# Minibinder swaps against an NWD NACHT-NTPase N-terminal domain

The target was a eukaryotic NWD NACHT-NTPase N-terminal domain-containing protein.

Target sequence: MADKVISLLGDEAVSAQEAAEKLADPSRTAFVKDGDLSRFEEELDALWNNILSAAEKTPHDEQDKLVDVMRAIKGMSEPVHEGKKIEIWGRETRWDELPLFGGLTRERLDIAQSKSGQAFVNINAFFARLTAANIEDNLLFAIWVFRDALENPAEDEIAQKTSPDLLKAAAVWFIYAAESLAKARDEAEQFDGKVARPGESLAAFRDVPGWRGFCPDRWNVWKTRFASLEKAESLADAKPLINQALDKLNKV

Starting binder: MDEIVIRKGDEVRVNGEVFTVDAILWGPPGAPDSPRSANTAAVRFTNDEKTIPLWFEVDNDRPSPDEARITRPRDEDVTSIEVVE

This is the structural model for those sequences.
């Protein structure tokens, strides 16, 4: 099924809209035609997993059509069967809320991070692009990547001890979602509980108001620490992405 | 309520009725039917008679498909919850 997504993406005769229709058809037909919520959920889970697998295999700078497919899926009409709306786990939901997708993206982020490599960079670029396109708000994932890459290590240890793939994942967030991140900075977007708390090297700020999310001071830490990587000789492989990210950061 | 940790596969007593934890689902911030807070998880409970989802506030540092550190039920009709040893 992931090969079907990749095949449709690569076929110039197939538009993003046509690909979206073909990919979403099994889940939509299960509900619209048959009212079968169990099969609807099963097919929807498969749809999202196949898209996420394709994103892992799609280079970060070649994902425009995949994002257009997601936009087209989100924009489809609300499925209805005999006057009834779709449900997931006993709760009514809307198609344009991309039911199940958010949970699957969180799982995929963790799995890809534990394995690292190009798939991790690609999936983060996809999440950033979806955020920038207003398809799915993944800004919290950016905080987790920045926490792991730029806040958990001590500032003077980042270049030597942080995985280059984790730094590349941070870079693609800045490249593809710079304006969304800057807006969250300016609006001081906050999250309840521990999910957005500062990383270990910034533990002194864990109880400071405004540090459980985005804020100008936290942004300045990210920007300053990321900029220090520009001249790090240990990061030659990541340098092109780091430079692209710095160009974006300097414009917001 | 004191924080309790539940894991996929645990037996859990909810309002006196025993269930097994079948699945834990985390949503990102911004999902329209989720709270803006990313500290909410849905847990699917199942036993021989029924399967029910319930929503909880959680205190995990990061989402986990295998574990939820529950601080408070979001469903008002849940009055007790405990892990069965």
């Amino acid at each position: 099924m992931a090969d079907k997504v990749i095949s449709l993406l690569g076929d110039e005769a197939v538009s993003a809209q046509e690909a979206a229709e073909k990919l979403a058809d099994p889940s939509r037909t299960a509900f619209v035609k048959d009212g079968d919520l169990s099969r609807f959920e099963e097919e929807l889970d498969a749809l999202w997993n196949n898209i996420l697998s394709a994103a892992e295999k799609t280079p970060h700078d070649e994902q425009d059509k995949l994002v257009d497919v997601m936009r087209a899926i989100k924009g489809m009409s609300e499925p209805v069967h005999e006057g009834k709306k779709i449900e997931i786990w006993g709760r009514e939901t809307r198609w344009d809320e991309l039911p199940l997708f958010g949970g699957l993206t969180r799982e995929r982020l963790d799995i890809a991070q534990s394995k690292s490599g190009q798939a991790f960079v690609n999936i983060n670029a996809f999440f950033a692009r979806l955020t920038a396109a207003n398809i799915e708000d993944n800004l919290l994932f950016a905080i987790w990547v920045f926490r792991d890459a730029l806040e958990n290590p001590a500032e003077d240890e980042i270049a030597q001890k942080t995985s280059p793939d984790l730094l590349k994942a941070a870079a693609v967030w800045f490249i593809y979602a710079a304006e969304s991140l800057a807006k969250a900075r300016d609006e001081a977007e906050q999250f309840d509980g521990k999910v957005a708390r500062p990383g270990e090297s910034l533990a002194a700020f864990r109880d400071v108001p405004g540090w459980r999310g985005f804020c100008p001071d936290r942004w300045n830490v990210w920007k300053t620490r990321f900029a220090s990587l520009e001249k790090a000789e240990s990061l030659a492989d990541a340098k092109p992405l780091i430079n692209q990210a710095l160009d974006k950061l300097n414009k917001v | 309520m004191d924080e309790i940790v539940i894991r996929k596969g645990d037996e859990v007593r909810v309002n006196g009725e025993v269930f097994t934890v079948d699945a834990i689902l985390w949503g990102p911030p911004g999902a329209p039917d989720s709270p803006r807070s990313a500290n909410t998880a849905a847990v699917r409970f199942t036993n021989d008679e029924k399967t029910i989802p319930l929503w909880f506030e959680v205190d995990n540092d990061r989402p986990s498909p295998d574990e939820a550190r529950i601080t408070r039920p979001r469903d008002e009709d849940v009055t007790s919850i405990e892990v069965v040893e």

Nothing was measured in the lab: all structures and outcomes were computed predictions.

Trial 1. Predicted engagement of the target by the p.Arg44Asn/p.Asp61Gln variant waned. The swaps removed a positive charge from a binder strand and a negative one from a loop. Neither version could be placed on the target with confidence, so contacts offered no explanation. The starting design remained the baseline.

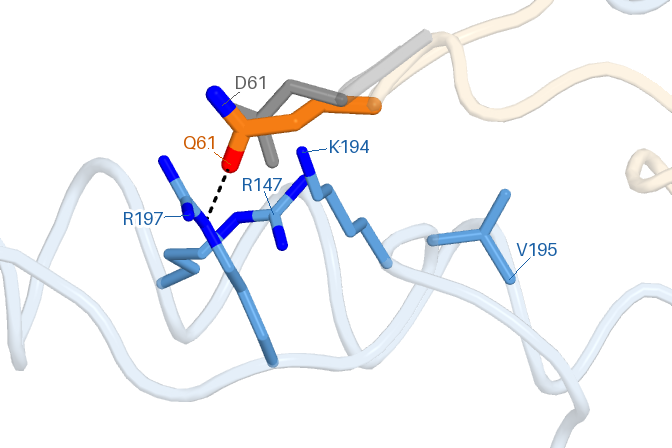
Binder swap p.Asp61Gln (old side chain gray, new orange) with target Arg147, Lys194, Val195 and Arg197 (blue). Only one of the repeated predictions is pictured each time, with dashes for its possible hydrogen bonds; some don't hold up in repeat predictions, and the text doesn't count them.

Trial 2. With p.Ala38Pro, the modelled complex was likely tighter than the baseline's. The binder now took up a defined position, with loop residue Pro38 against target Leu140 and Val195. The proline ring may have stiffened the loop while giving this hydrophobic patch more to touch. The variant became the baseline.

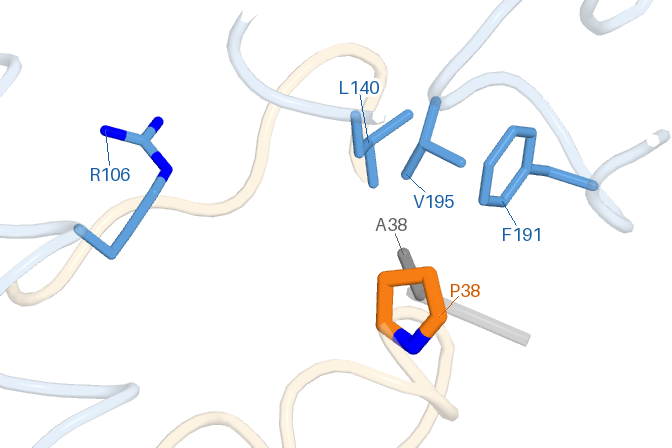
p.Ala38Pro with target Arg106, Leu140, Phe191 and Val195.

Trial 3. Per the model, p.Trp26Pro probably boosted affinity. The bulky tryptophan, on a binder strand, had only grazed target Gly103. Proline rested against target Arg106, and binder Pro29 gained contact with target Phe141, suggesting that the smaller ring let this stretch settle against the target's helices. The swap was kept.

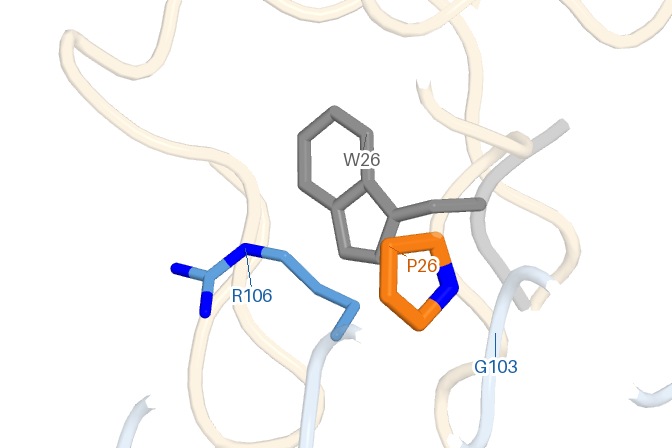
p.Trp26Pro with target Gly103 and Arg106.

Trial 4. The p.Pro65Arg variant was predicted to be less able to bind. Arginine turned the loop's packing against target Glu107 into a salt bridge, but binder Pro63 lost contact with target Val195. The charge pair perhaps could not make up for the shape that proline gave the loop. The baseline stood.

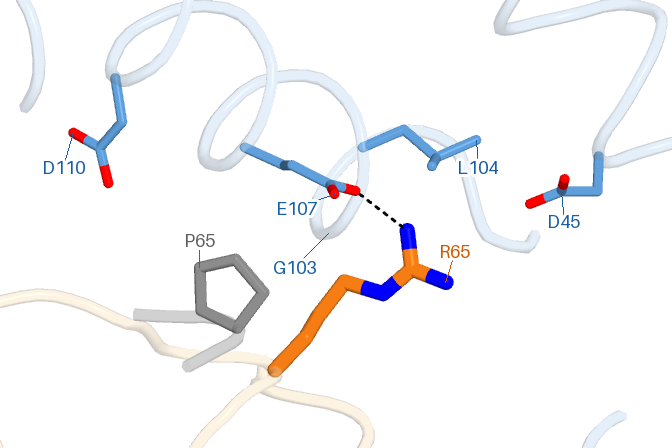
p.Pro65Arg with target Gly103, Leu104, Glu107 and Asp110.

Trial 5. Computed engagement by the p.Arg62Leu variant was essentially unchanged. Leucine preserved this loop's contact with target Trp144. It gave up a salt bridge to target Asp148 and a hydrogen bond to Gln113, but escaped the like charge of Arg106. Binder Asp61 gained contacts with target Lys194 (a salt bridge) and Arg197, and binder Pro63 with target Arg106. Gains and losses seemed to cancel, and Arg62 stayed.

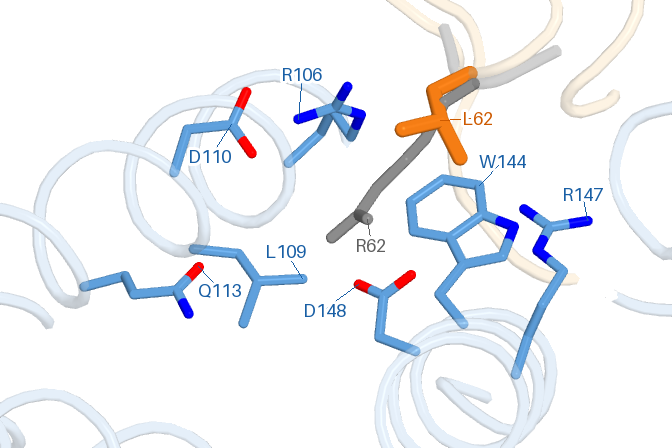
p.Arg62Leu with target Arg106, Gln113, Trp144 and Asp148.

Trial 6. The complex bearing p.Ala42Lys/p.Arg62Met was predicted to be far looser, and the binder no longer had a reliable placement. Its strand residue Ala42 had lain against target Trp89. Since position 62 had tolerated leucine, the long, charged lysine was the likelier cause, though neither swap was tested alone. Both were dropped.

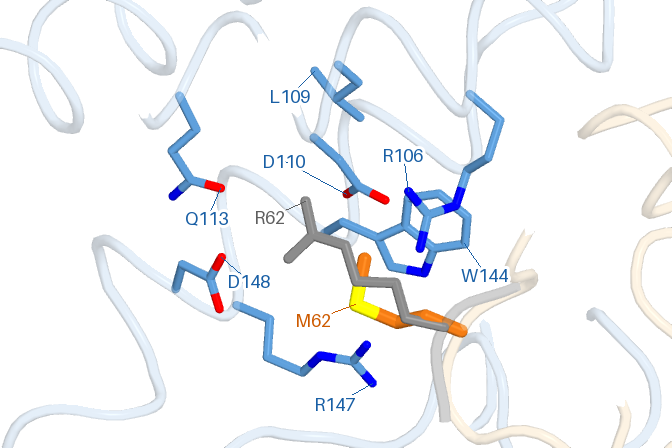
p.Arg62Met with target Arg106, Gln113, Trp144 and Asp148.

Trial 7. In the model, p.Leu25Thr probably lowered affinity. Leucine had reached from its strand to target Trp89 and Leu100, whereas the shorter, more polar threonine held no lasting contact. Binder Ala23 and Arg44 also left Trp89, and Arg44 lost its salt bridge to target Glu41. Despite new contacts at binder Asp61 and Arg62, Leu25 appeared to anchor the strands and was retained.

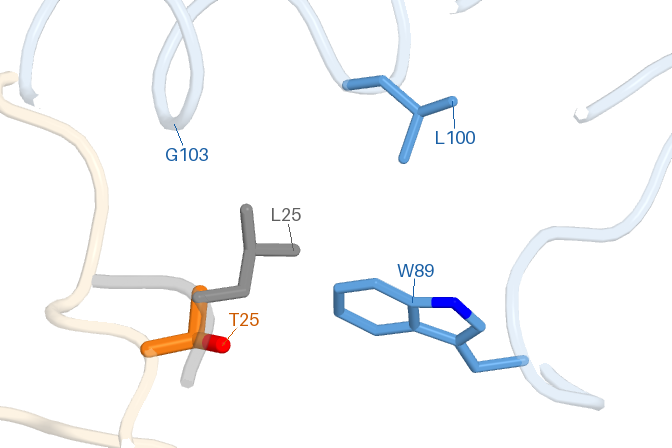
p.Leu25Thr with target Trp89, Leu100 and Gly103.

Trial 8. The p.Arg44Glu variant was expected to bind less well. Glutamate still lay against target Trp89, but the salt bridge to target Glu41 was gone, as was binder Pro65's contact with target Glu107. Reversing the charge near Glu41 plausibly cost more than a new bridge from binder Arg62 to target Asp110 returned. The swap was discarded.

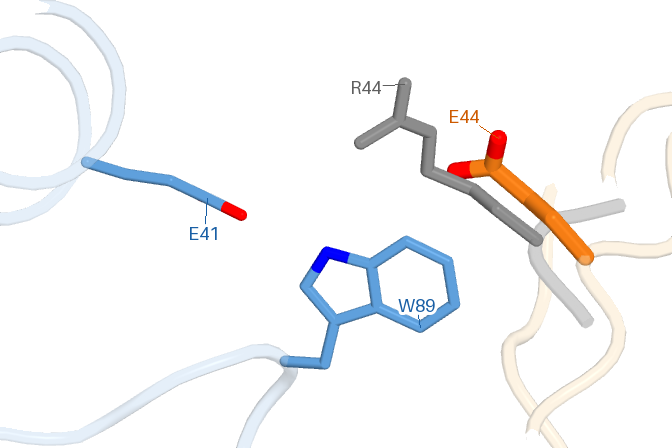
p.Arg44Glu with target Glu41 and Trp89.

Trial 9. Predicted engagement by the p.Gly30Ala/p.Arg62Ile/p.Pro65Ala variant weakened. In the binder's loops, Ala30 only brushed target Asp137 and Phe191, Ile62 packed against target Arg106 and Trp144 without arginine's polar bonds, and Ala65 lost hold of target Glu107. The drop fitted a preference for proline at 65, but could not be assigned to one swap. None was kept.

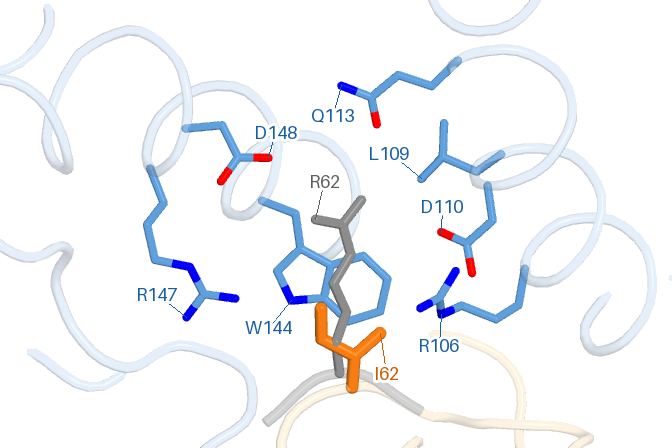
p.Arg62Ile with target Arg106, Gln113, Trp144 and Asp148.

Trial 10. With p.Pro32Asn, the modelled complex was likely about as tight as the baseline's. The loop proline had merely skimmed target Gln190 and Asp192, and asparagine made no persistent contact, so there was apparently little to lose. The baseline was unchanged.

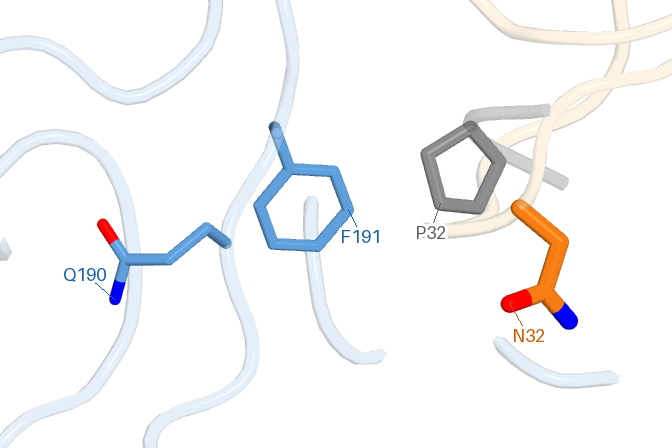
p.Pro32Asn with target Gln190 and Phe191.

Trial 11. Per the model, p.Ala23Tyr/p.Ala42Phe/p.Arg44Tyr probably reduced affinity. All three strand positions had packed against target Trp89, but afterwards only Phe42 did. Tyr23 grazed target Glu107, and Tyr44 had no stable partner, forfeiting the salt bridge to target Glu41. Three aromatic rings may have been too much bulk around one tryptophan. The set was dropped.

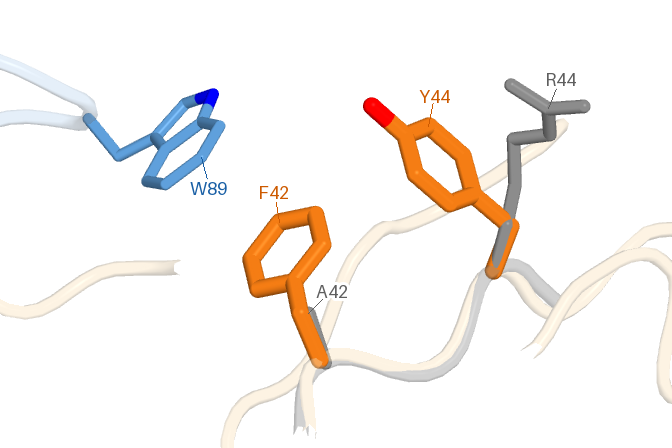
p.Arg44Tyr and p.Ala42Phe with target Trp89, the old binder laid onto the new pose.

Trial 12. The p.Asp22Glu/p.Arg36Ile variant was predicted to be better able to bind. Binder loop position 36 traded a salt bridge with target Glu97 for packing against target Arg91, whose long carbon chain can accommodate a hydrophobic neighbor. Binder Trp55 also gained a hydrogen bond to the backbone of target Trp89. Strand position 22 had no regular contact either way, which pointed to Ile36 without isolating it. Both swaps entered the baseline.

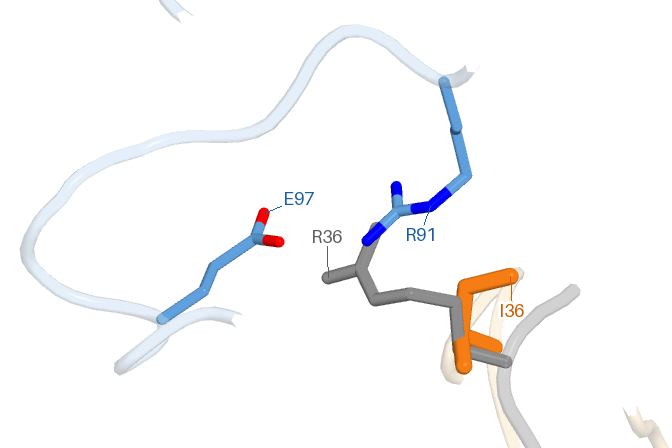
p.Arg36Ile with target Arg91 and Glu97.

Trial 13. Computed engagement by the p.Ile36Tyr/p.Pro65Ala variant declined. Binder Tyr36 still met target Arg91, and Ala65 still met target Glu107, so the contacts did not explain the result. The baseline kept Ile36 and Pro65.

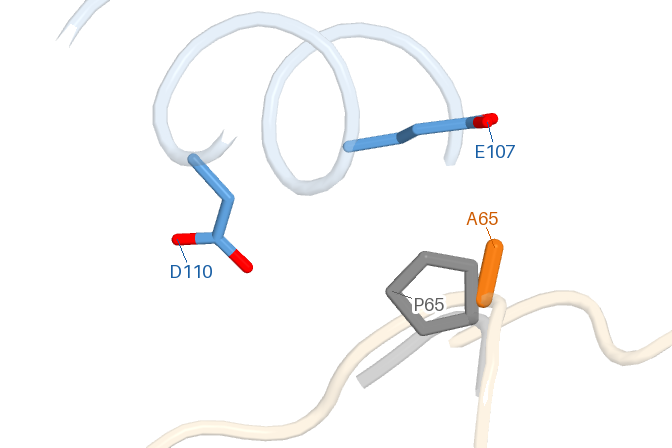
p.Pro65Ala with target Glu107 and Asp110.

Trial 14. The modelled complex bearing p.Ile36Tyr/p.Glu57Arg was likely looser than the baseline's. Tyr36 again packed against target Arg91, while binder strand position 57, previously without a partner, just reached target Asp192 and Gly193. Binder Trp55 lost its hydrogen bond to the target backbone, a possible cause that either swap could have produced. Neither was carried forward.

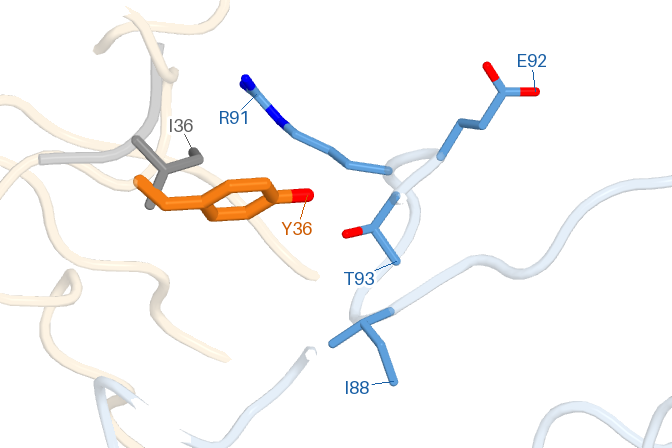
p.Ile36Tyr with target Ile88, Arg91, Glu92 and Thr93.

Trial 15. In the model, p.Ala23Ile/p.Pro26Asn/p.Ala42Lys probably lowered affinity sharply. Binder Ile23 lost contact with target Trp89, while Asn26 stayed against target Arg106. Lys42 packed against Trp89 and hydrogen-bonded to its backbone, but binder Trp55 lost its own bond there. Binder Asp61 traded a salt bridge with target Arg147 for a backbone hydrogen bond. Crowding around Trp89 was a plausible reason, and all three swaps were discarded.

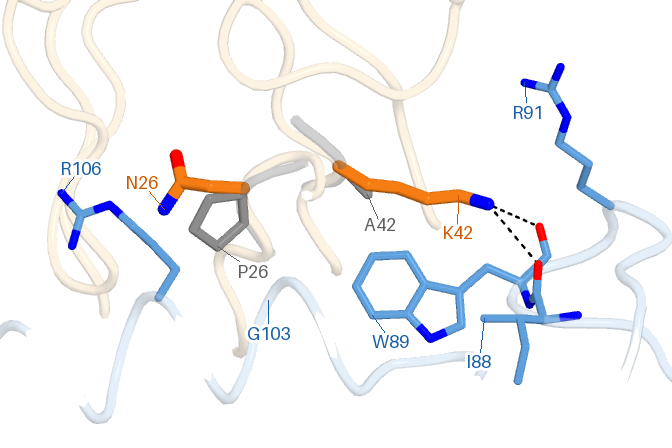
p.Ala42Lys and p.Pro26Asn with target Trp89, Arg91, Gly103 and Arg106.

Trial 16. The p.Ala23Gly/p.Ser37Gly/p.Asp66Ser variant was expected to bind better. Gly23 touched target Trp89 more lightly than alanine had, binder loop positions 37 and 66 had no sustained contacts before or after, and binder Pro29 lost contact with target Asn138. These contacts did not account for the gain. All three swaps were kept.

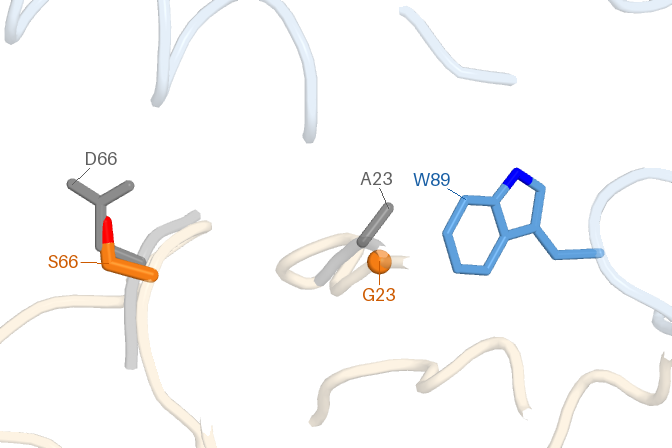
p.Ala23Gly and p.Asp66Ser with target Trp89.

The best design overall carried p.Asp22Glu/p.Ala23Gly/p.Trp26Pro/p.Arg36Ile/p.Ser37Gly/p.Ala38Pro/p.Asp66Ser. It had a confidently modelled interface and was predicted to bind far better than the start.

Final binder: MDEIVIRKGDEVRVNGEVFTVEGILPGPPGAPDSPIGPNTAAVRFTNDEKTIPLWFEVDNDRPSPSEARITRPRDEDVTSIEVVE

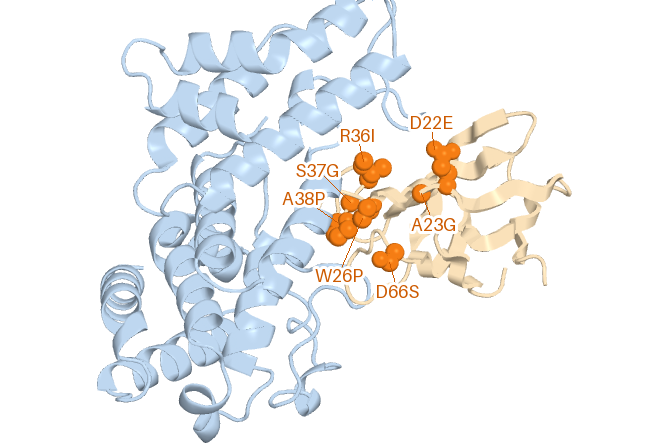
The final complex, with the target pale blue, the binder pale orange and side chains differing from the start as orange spheres.

The predictions favored a close fit around target Trp89, provided by binder Leu25, Ala42, Arg44 and Pro53, with Trp55 hydrogen-bonding to its backbone. Position 25 did best with a sizeable hydrophobic side chain, and 44 with a positive one paired to target Glu41. Small residues at 23 and 42, and isoleucine at 36 against target Arg91, were also favored, though only tested in combinations.

Along the target's helices, the predictions favored compact, rigid prolines: binder Pro26 against target Arg106, Pro38 against Leu140 and Pro65 against Glu107. Binder Pro28, Pro29 and Pro63 added packing there but were never varied. Position 62 covered target Trp144 about equally well with arginine or leucine. In the final model, binder Asp59 and Asp61 paired with target Lys194 and Arg197, and binder Asn39 hydrogen-bonded to the backbone of target Asp192, though none was tested alone.

The predictions disfavored threonine at binder position 25, glutamate at 44 and arginine at 65, even though the last added a salt bridge. Combinations with larger residues at 23 or tyrosine at 36 also fell behind, and both of the steepest predicted losses included lysine at 42.